Researcher: The target is a phosphoglycerate mutase family protein from Actinomycetes: MELLLIRHARPHHIVDPSGADPALDPDGQEQAQLLAKALRGGRHGEIHRLVSSPMRRARQTAEFVRSTLSLPVEFDDRIAELDRGWTTYGVNLDAYPTRSLLFHDMNSGRLGENTFDPDAFRERAVAGVEDIVTAADDDSRVAVVCHGGVINAYLAHILGTDRLFFTFPTYTSVTRVHAHGDELRELLSVNEADHLR

The starting binder is a nanobody: QVQLVESGGGLVQAGGSLRLSCAASGFTISDYRVHWYRQAPGKEREWVAAINGDGSRIHYADSVKGRFTISRDNAKNTVYLQMNSLKPEDTAVYYCNVTSEQPSLFEPYYWGQGTQVTVSA

In silico complex, binder last:
């Protein structure tokens, strides 16, 4: 089977004391539309199943794909991002003077004023993605609309690295993995975003 | 120190015009996408317009399209919102927001403090 890991489109940056779950911003809506058009055009072949994180930014991205391809959306809580329940989306501009400091903190389970368990997040995200892969027919292609953290966790798993965060996928990017039965996960590409050009 | 300061708000009669400025200090605004938002009393914050770092991509909310123009002057580290044909429903606090154009898992952002626009009938 072929797995397409798709990062959600650009959301609004919000602060919500009751929990931030932002909608797509207007650029994100355009990105999601371009993604859906590229998938309908057969850029990655026929899509047989569409799975999404339940978070609003992922659901709205998946809705553009659903309506364009006429595929039902399946939801899986295990592919939700690490920031579920946090009061902000994004980080304050002056929190990380360099990208190295950002990567260091995230790999230590910190982001700004928030903390998370990197091992628990990795275990949950990998289990969710692997269940999608093992449940799929051998000749099928499954599009999974999720988050940059989930993509990192799954790639770290198939590469056998302890570095949980090592890449920043573009909004609506497509990362492709071919699963050969139970044994081999072949990484075909990372961060395809030509549909945005 | 990072700062983002809106100015140019005030009281204006319906049909009038105002020009808002969003001035950045402590960072180079041309590296960032800039959004204008507005918030009327008792309402949710509403997106108004956006411009990317080099000004090549511009978007407007349907409610302001044709009346408002977003622009940038990167030499002055400033973004503008020209508001023409103002209506009482344009009354709000106007905020600028910057977000990084560089890919990130959680993009760096900054919000200005806002400037009041009041449009009298």
């Amino acid at each position: 089977m072929e797995l397409l890991l798709i990062r959600h489109a650009r959301p609004h940056h919000i602060v919500d004391p009751s929990g931030a779950d932002p909608a797509l911003d207007p650029d994100g809506q355009e990105q999601a539309q371009l993604l859906a058009k590229a998938l309908r055009g057969g850029r990655h072949g026929e899509i047989h199943r569409l799975v999404s994180s339940p978070m609003r930014r992922a659901r709205q991205t998946a809705e553009f794909v659903r309506s364009t391809l006429s595929l039902p959306v399946e939801f899986d809580d295990r592919i939700a991002e690490l920031d579920r329940g946090w009061t902000t989306y994004g980080v304050n501009l002056d929190a990380y003077p360099t990208r190295s400091l950002l990567f260091h903190d995230m790999n230590s389970g910190r982001l700004g004023e928030n903390t998370f368990d990197p091992d628990a997040f990795r275990e949950r995200a990998v289990a969710g993605v692997e269940d999608i892969v093992t449940a799929a027919d051998d000749d099928s292609r499954v599009a999974v609309v999720c988050h940059g953290g989930v993509i990192n966790a799954y790639l770290a798993h198939i590469l056998g690295t302890d570095r949980l965060f090592f890449t920043f996928p573009t909004y609506t990017s497509v990362t492709r993995v071919h699963a050969h039965g139970d044994e081999l996960r072949e990484l075909l590409s990372v961060n395809e975003a030509d549909h945005l050009r | 120190q990072v700062q983002l300061v809106e100015s140019g708000g005030g009281l204006v009669q319906a049909g009038g015009s105002l020009r808002l400025s969003c001035a950045a200090s402590g960072f180079t605004i041309s590296d960032y996408r800039v959004h204008w938002y507005r918030q009327a009393p008792g309402k949710e914050r509403e997106w108004v317009a956006a411009i990317n770092g080099d000004g090549s991509r511009i978007h407007y909310a349907d409610s302001v399209k044709g009346r408002f123009t977003i622009s940038r002057d990167n030499a002055k580290n400033t973004v503008y919102l020209q508001m023409n044909s103002l209506k009482p429903e344009d009354t709000a606090v106007y905020y600028c927001n910057v977000t990084s154009e560089q890919p990130s898992l959680f993009e760096p952002y900054y919000w200005g403090q806002g400037t009041q626009v009041t449009v009298s009938a």

Numbering each chain sequentially, how does it sit?

Modeller: The structures and effects here are all model predictions, untested by experiment. CDR3 supplies most of the interface: its Leu105 and Phe106 meet target Met106, while its Glu107 and Tyr109 pair backbones with target Val91. Binder Arg33 and Arg57 form salt bridges with target Asp27.

Researcher: With that as the reference, what do F27Y and S100P do?

Modeller: They are expected to reduce affinity. In CDR1, Phe27 rests against target Leu93, a contact tyrosine fails to hold. In CDR3, proline trades a glancing contact with target Arg10 for one with Leu93. Either change could be responsible.

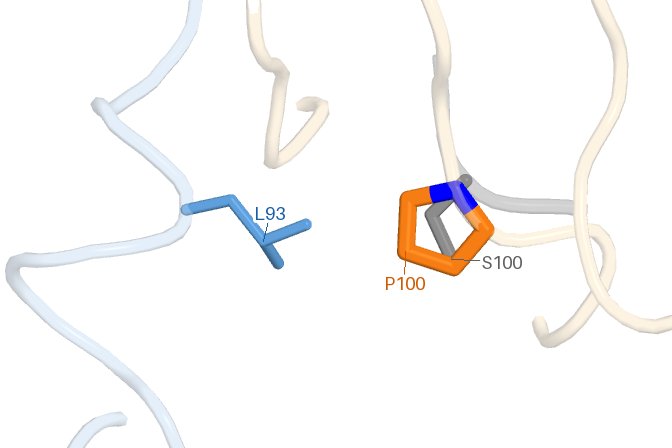
S100P is shown near target Leu93, with the old side chain gray, the new one orange and the target blue. These views use one predicted model apiece and draw its polar contacts as dashes; the discussion ignores those that don't recur across predictions.

Researcher: What about R57G with S100D?

Modeller: This variant is predicted to bind far worse. Glycine removes the CDR2 salt bridges to target Asp27 and Glu30, and binder Asp100 only grazes target Arg99. Losing the charge pairing is a plausible cause, though it is not isolated.

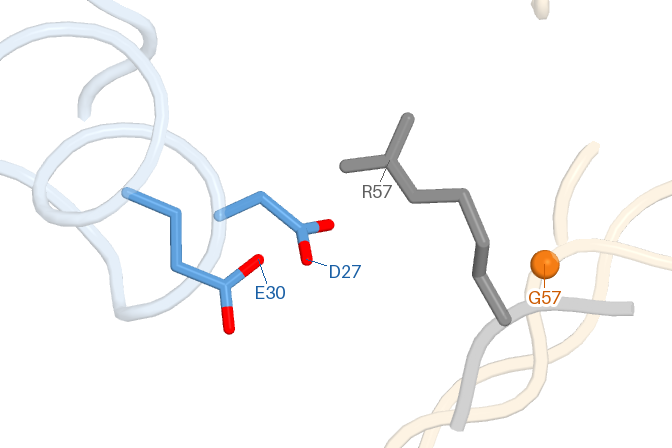
R57G is shown with target Asp27 and Glu30.

Researcher: And R33Y?

Modeller: It is expected to enhance affinity, and becomes the reference. In CDR1, Arg33 pairs with target Asp27 but lies close to the positive target Arg10. Tyrosine contacts both and hydrogen-bonds to Asp27, probably relieving repulsion while keeping a polar link.

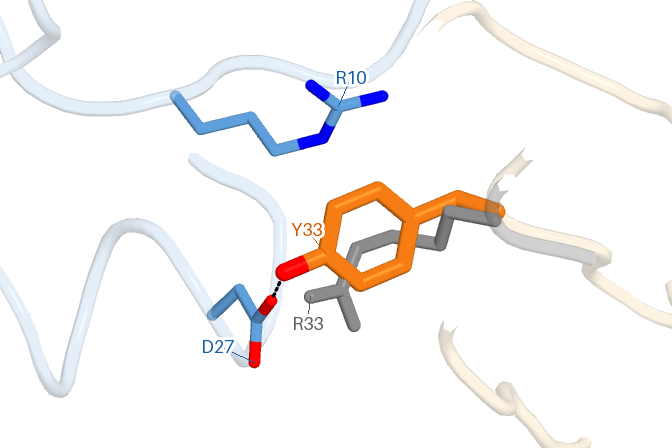
R33Y is shown with target Arg10 and Asp27.

Researcher: How do L105V and E107L fare?

Modeller: The variant is expected to be a weaker binder. The shorter Val105 keeps target Met106 and Phe168 but no longer reaches Gly148 or Phe165. Leu107 gains target Tyr89 but gives up glutamate's salt bridge to Arg7 and hydrogen bonds to His13 and Tyr171. Both sets of losses may matter.

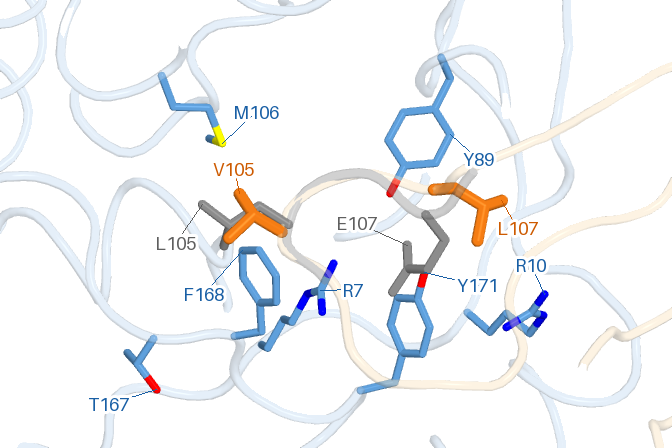
L105V and E107L are shown with target residues including Arg7, Tyr89, Met106 and Phe168.

Researcher: What happens with Y109H and Y110H?

Modeller: Predicted affinity is about the same, so the reference stays. Binder His109 retains the backbone pairing and lies against target His13, Gly90 and Val91, losing Val15 but hydrogen-bonding to the Tyr89 backbone. Binder His110 still meets target Leu93. The smaller rings seem to do much the same job.

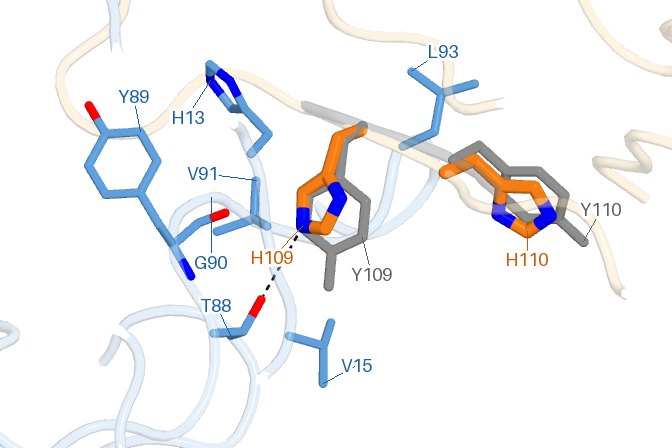
Y109H and Y110H are shown with target residues including His13, Tyr89, Val91 and Leu93.

Researcher: And E107F with P108G?

Modeller: This variant is predicted to bind better, so both changes join R33Y in the reference. Phe107 exchanges glutamate's polar side-chain bonds for broad contact with target Arg10, Pro11, His13, Tyr89 and Gly90, keeping the backbone bond to Val91. Gly108 largely loses proline's contact with target Val91 and Leu93. The aromatic ring may fill this site better, though the pair alone cannot establish that.

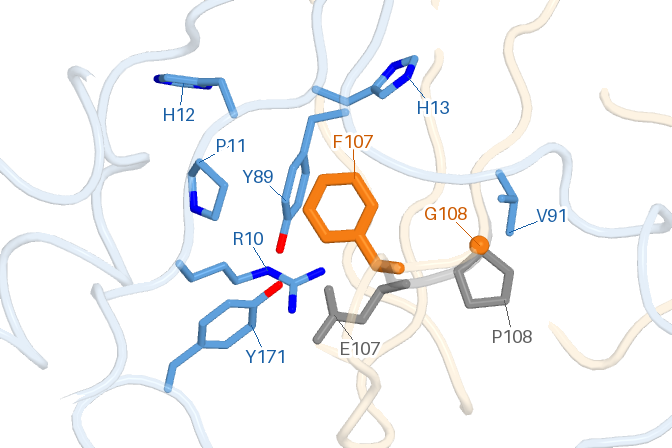
E107F and P108G are shown with target residues including Arg10, Pro11, His13 and Tyr89.

Researcher: What does Y109L do?

Modeller: It is expected to reduce affinity greatly. Tyrosine spans target His13, Thr88, Gly90, Val91 and Asn92, whereas leucine rests only on His13. The backbone bonds survive, which points to lost side-chain coverage.

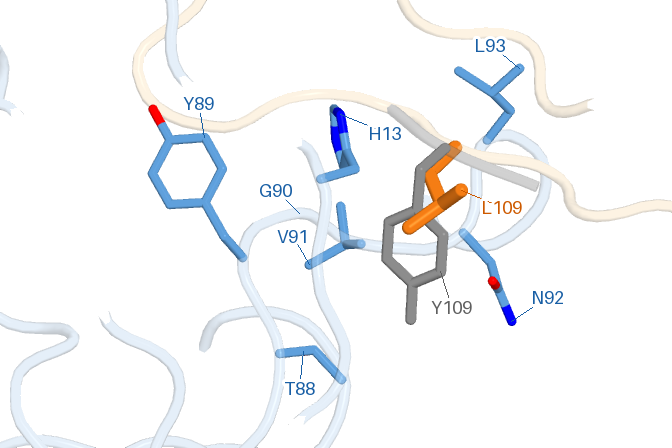
Y109L is shown with target His13 and Thr88 through Leu93.

Researcher: How about V98I?

Modeller: It is predicted to bind worse. Either side chain at this CDR3 position only brushes target Leu93, so local contacts do not explain the result. Binder Val2 and Tyr110 lose their contact with Leu93, suggesting an indirect shift.

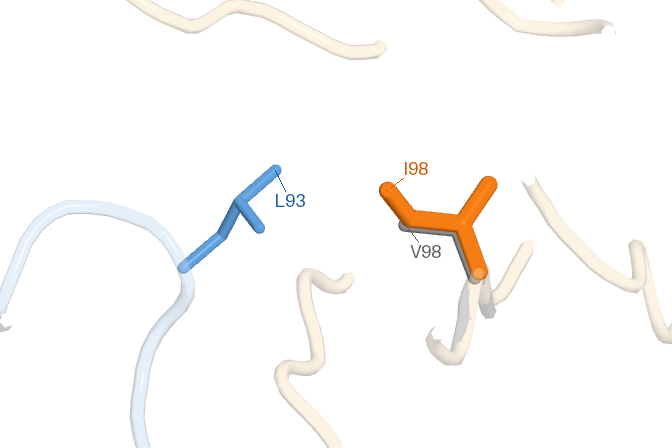
V98I is shown with target Leu93.

Researcher: And Y109I?

Modeller: A much weaker binder is expected. Isoleucine keeps the backbone bonds and reaches target His13 and Gly90, but loses the packing against Thr88, Val91 and Asn92. Binder Val2 and Phe27 also slip off target Leu93. A branched chain seems a poor substitute for a flat ring.

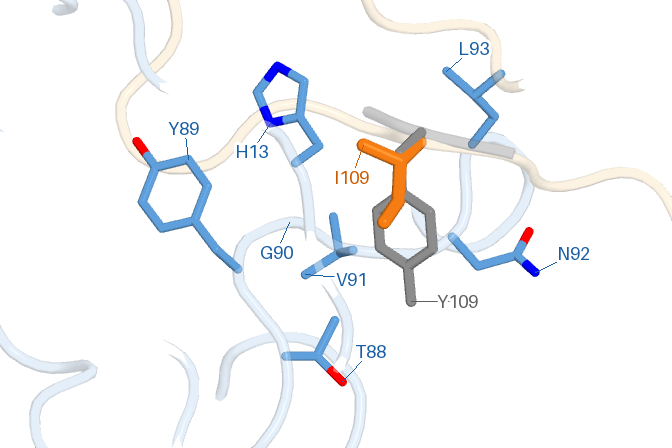
Y109I is shown with target His13 and Thr88 through Leu93.

Researcher: What about R57L with Y109F?

Modeller: Together they are predicted to bind far worse. Binder Phe109 keeps tyrosine's contacts, while Leu57 loses the salt bridges to target Asp27 and Glu30. That makes R57L the likelier cause, although a role for the missing hydroxyl cannot be excluded.

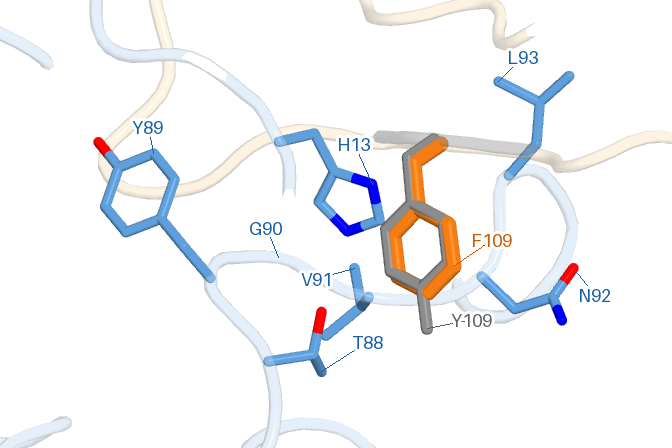
Y109F is shown with target His13 and Thr88 through Leu93.

Researcher: How does Y109M fare?

Modeller: It is expected to reduce affinity sharply. Methionine keeps target His13, Thr88 and Gly90 and adds Tyr89, but no longer lies against Val91 or Asn92. Despite intact backbone bonds, a flexible chain probably supports this loop less well than a ring.

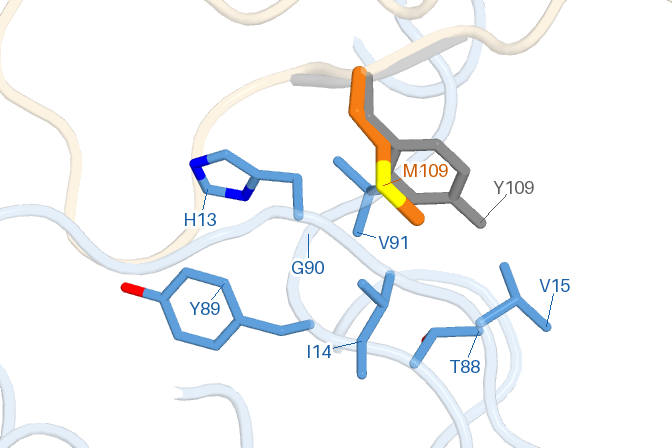
Y109M is shown with target His13 through Val15 and Thr88 through Val91.

Researcher: And N97Y with S104W?

Modeller: The variant is expected to be a far weaker binder. In the reference CDR3, Asn97 grazes target His13, while Ser104 sits against target Phe168 and bonds through its backbone to Arg7. Bulkier residues may not fit, but the modelled placement is too uncertain to reveal new contacts.

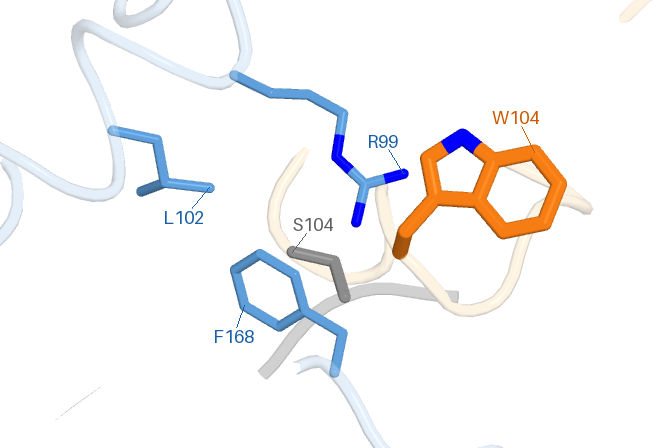
S104W is shown with target Arg99, Leu102 and Phe168.

Researcher: What do Y33R and S104F do?

Modeller: They are expected to reduce affinity greatly, again without a reliable placement. Renewed repulsion from target Arg10 and crowding near target Phe168 are both possible, but remain conjecture.

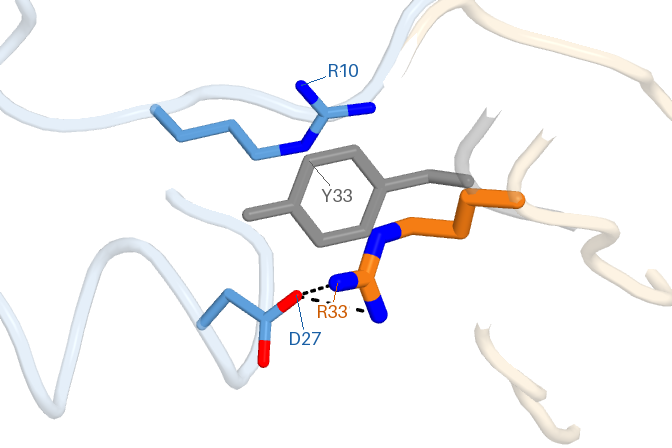
Y33R is shown with target Arg10 and Asp27.

Researcher: And S104G?

Modeller: It is predicted to bind worse. Glycine keeps the backbone bond to target Arg7 but loses serine's contact with Phe168. It may also make CDR3 more flexible.

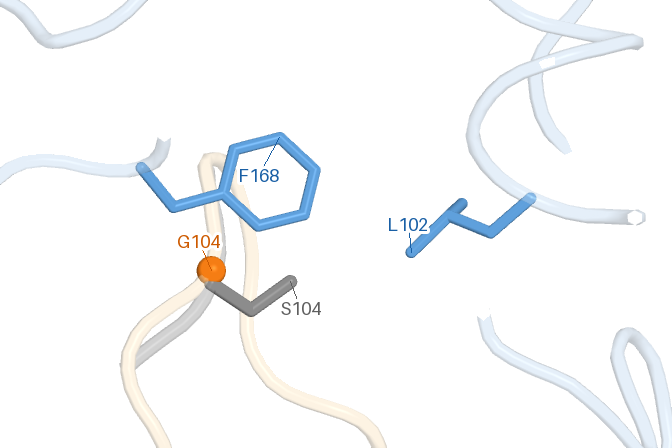
S104G is shown with target Leu102 and Phe168.

Researcher: How about F27W with R57V?

Modeller: This is expected to be a much weaker binder. Trp27 preserves phenylalanine's contact with target Leu93, whereas Val57 cannot form arginine's salt bridges to target Asp27 and Glu30. Suspicion again falls on the lost charge, though tryptophan could contribute.

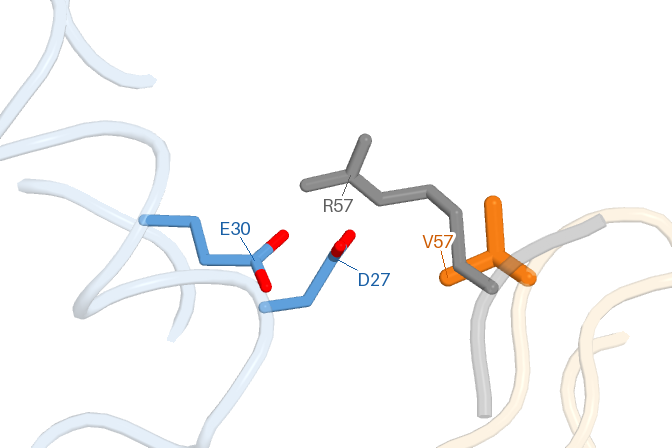
R57V is shown with target Asp27 and Glu30.

Researcher: What happens with Y33R and F107E?

Modeller: The variant is predicted to bind far worse. Binder Arg33 regains its salt bridge to target Asp27, along with the like charge of Arg10 nearby. Glu107 pairs with target Arg10 but lacks the ring's contact with Pro11, His13, Tyr89 and Gly90. The salt bridges apparently do not compensate.

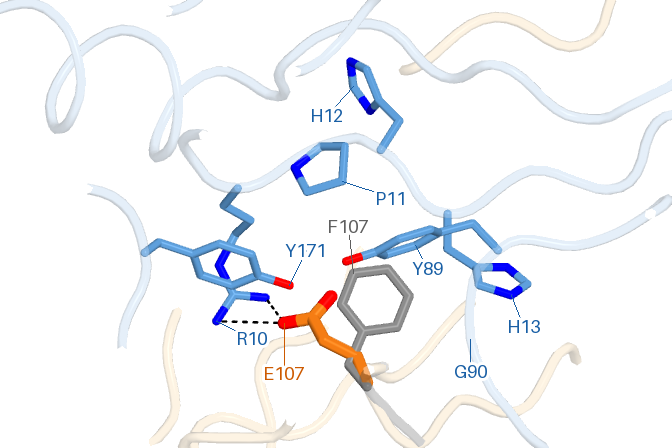
F107E is shown with target Arg10 through His13, Tyr89, Gly90 and Tyr171.

Researcher: And V34A with F107E?

Modeller: These are expected to reduce affinity greatly. Glu107 again swaps broad aromatic contact for polar bonds, here to target Arg10 and Tyr171. Binder position 34 has no lasting target contact with either residue, but alanine might unsettle CDR1, whose Phe27 leaves target Leu93.

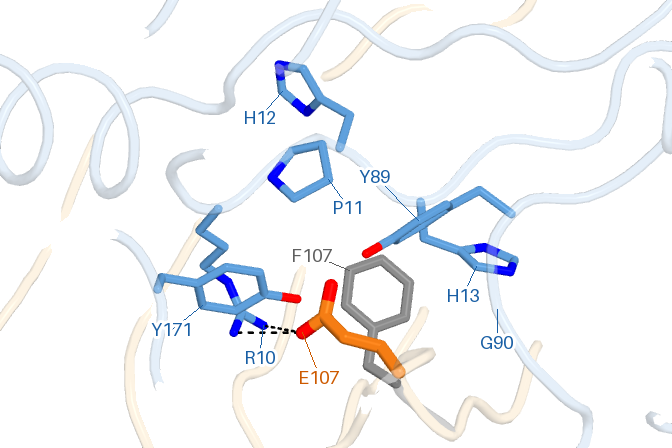
F107E is shown with target residues including Arg10, His13, Tyr89 and Tyr171.

Researcher: What does G108P do?

Modeller: It is predicted to bind about as well, so the reference keeps glycine. Proline restores closer contact with target Val91 and Leu93 without evident benefit. This suggests that Phe107 accounts for the earlier gain from E107F with P108G.

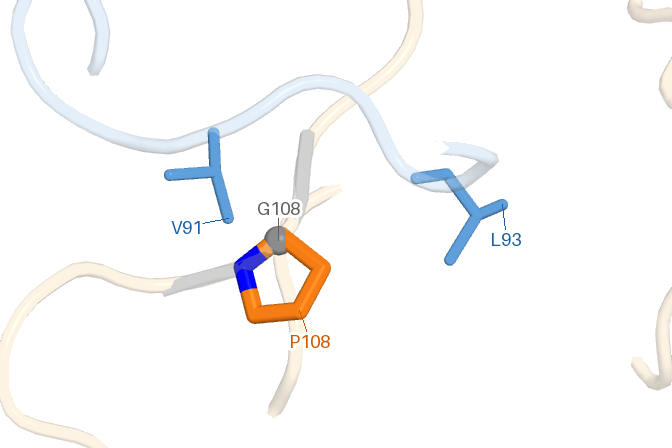
G108P is shown with target Val91 and Leu93.

Researcher: Which design is best overall?

Modeller: The one carrying R33Y, E107F and P108G is predicted to bind far better than the start, with a confidently modelled interface. Its sequence is: QVQLVESGGGLVQAGGSLRLSCAASGFTISDYYVHWYRQAPGKEREWVAAINGDGSRIHYADSVKGRFTISRDNAKNTVYLQMNSLKPEDTAVYYCNVTSEQPSLFFGYYWGQGTQVTVSA

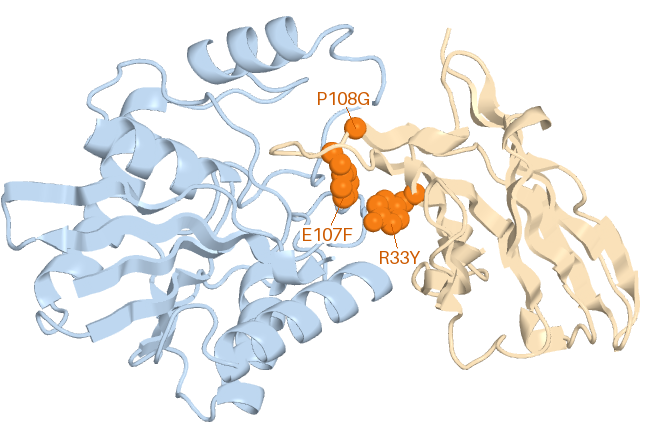
The final complex is shown with the target pale blue, the binder pale orange and the side chains that differ from the start as orange spheres.

Researcher: What does this target want from a binder?

Modeller: The predictions favor a CDR3 that pairs its backbone with target Val91 and Leu93 and covers the surrounding loops with rings. That means phenylalanine at binder 107 and tyrosine at 109, where histidine seems tolerated in an earlier background but leucine, isoleucine and methionine fare badly. Binder Leu105 and Phe106 supply hydrophobic contact around target Met106, though their individual contributions are not isolated. Position 108 accepts glycine or proline, while valine beats isoleucine at 98. At 104, serine beats glycine, and large aromatics look risky, judging only from paired changes.

Outside CDR3, the predictions favor a neutral, hydrogen-bonding tyrosine at binder 33, avoiding a positive charge beside target Arg10. They also support keeping binder Arg57 opposite target Asp27 and Glu30: every variant removing it is predicted to bind far worse, although each carries a second change.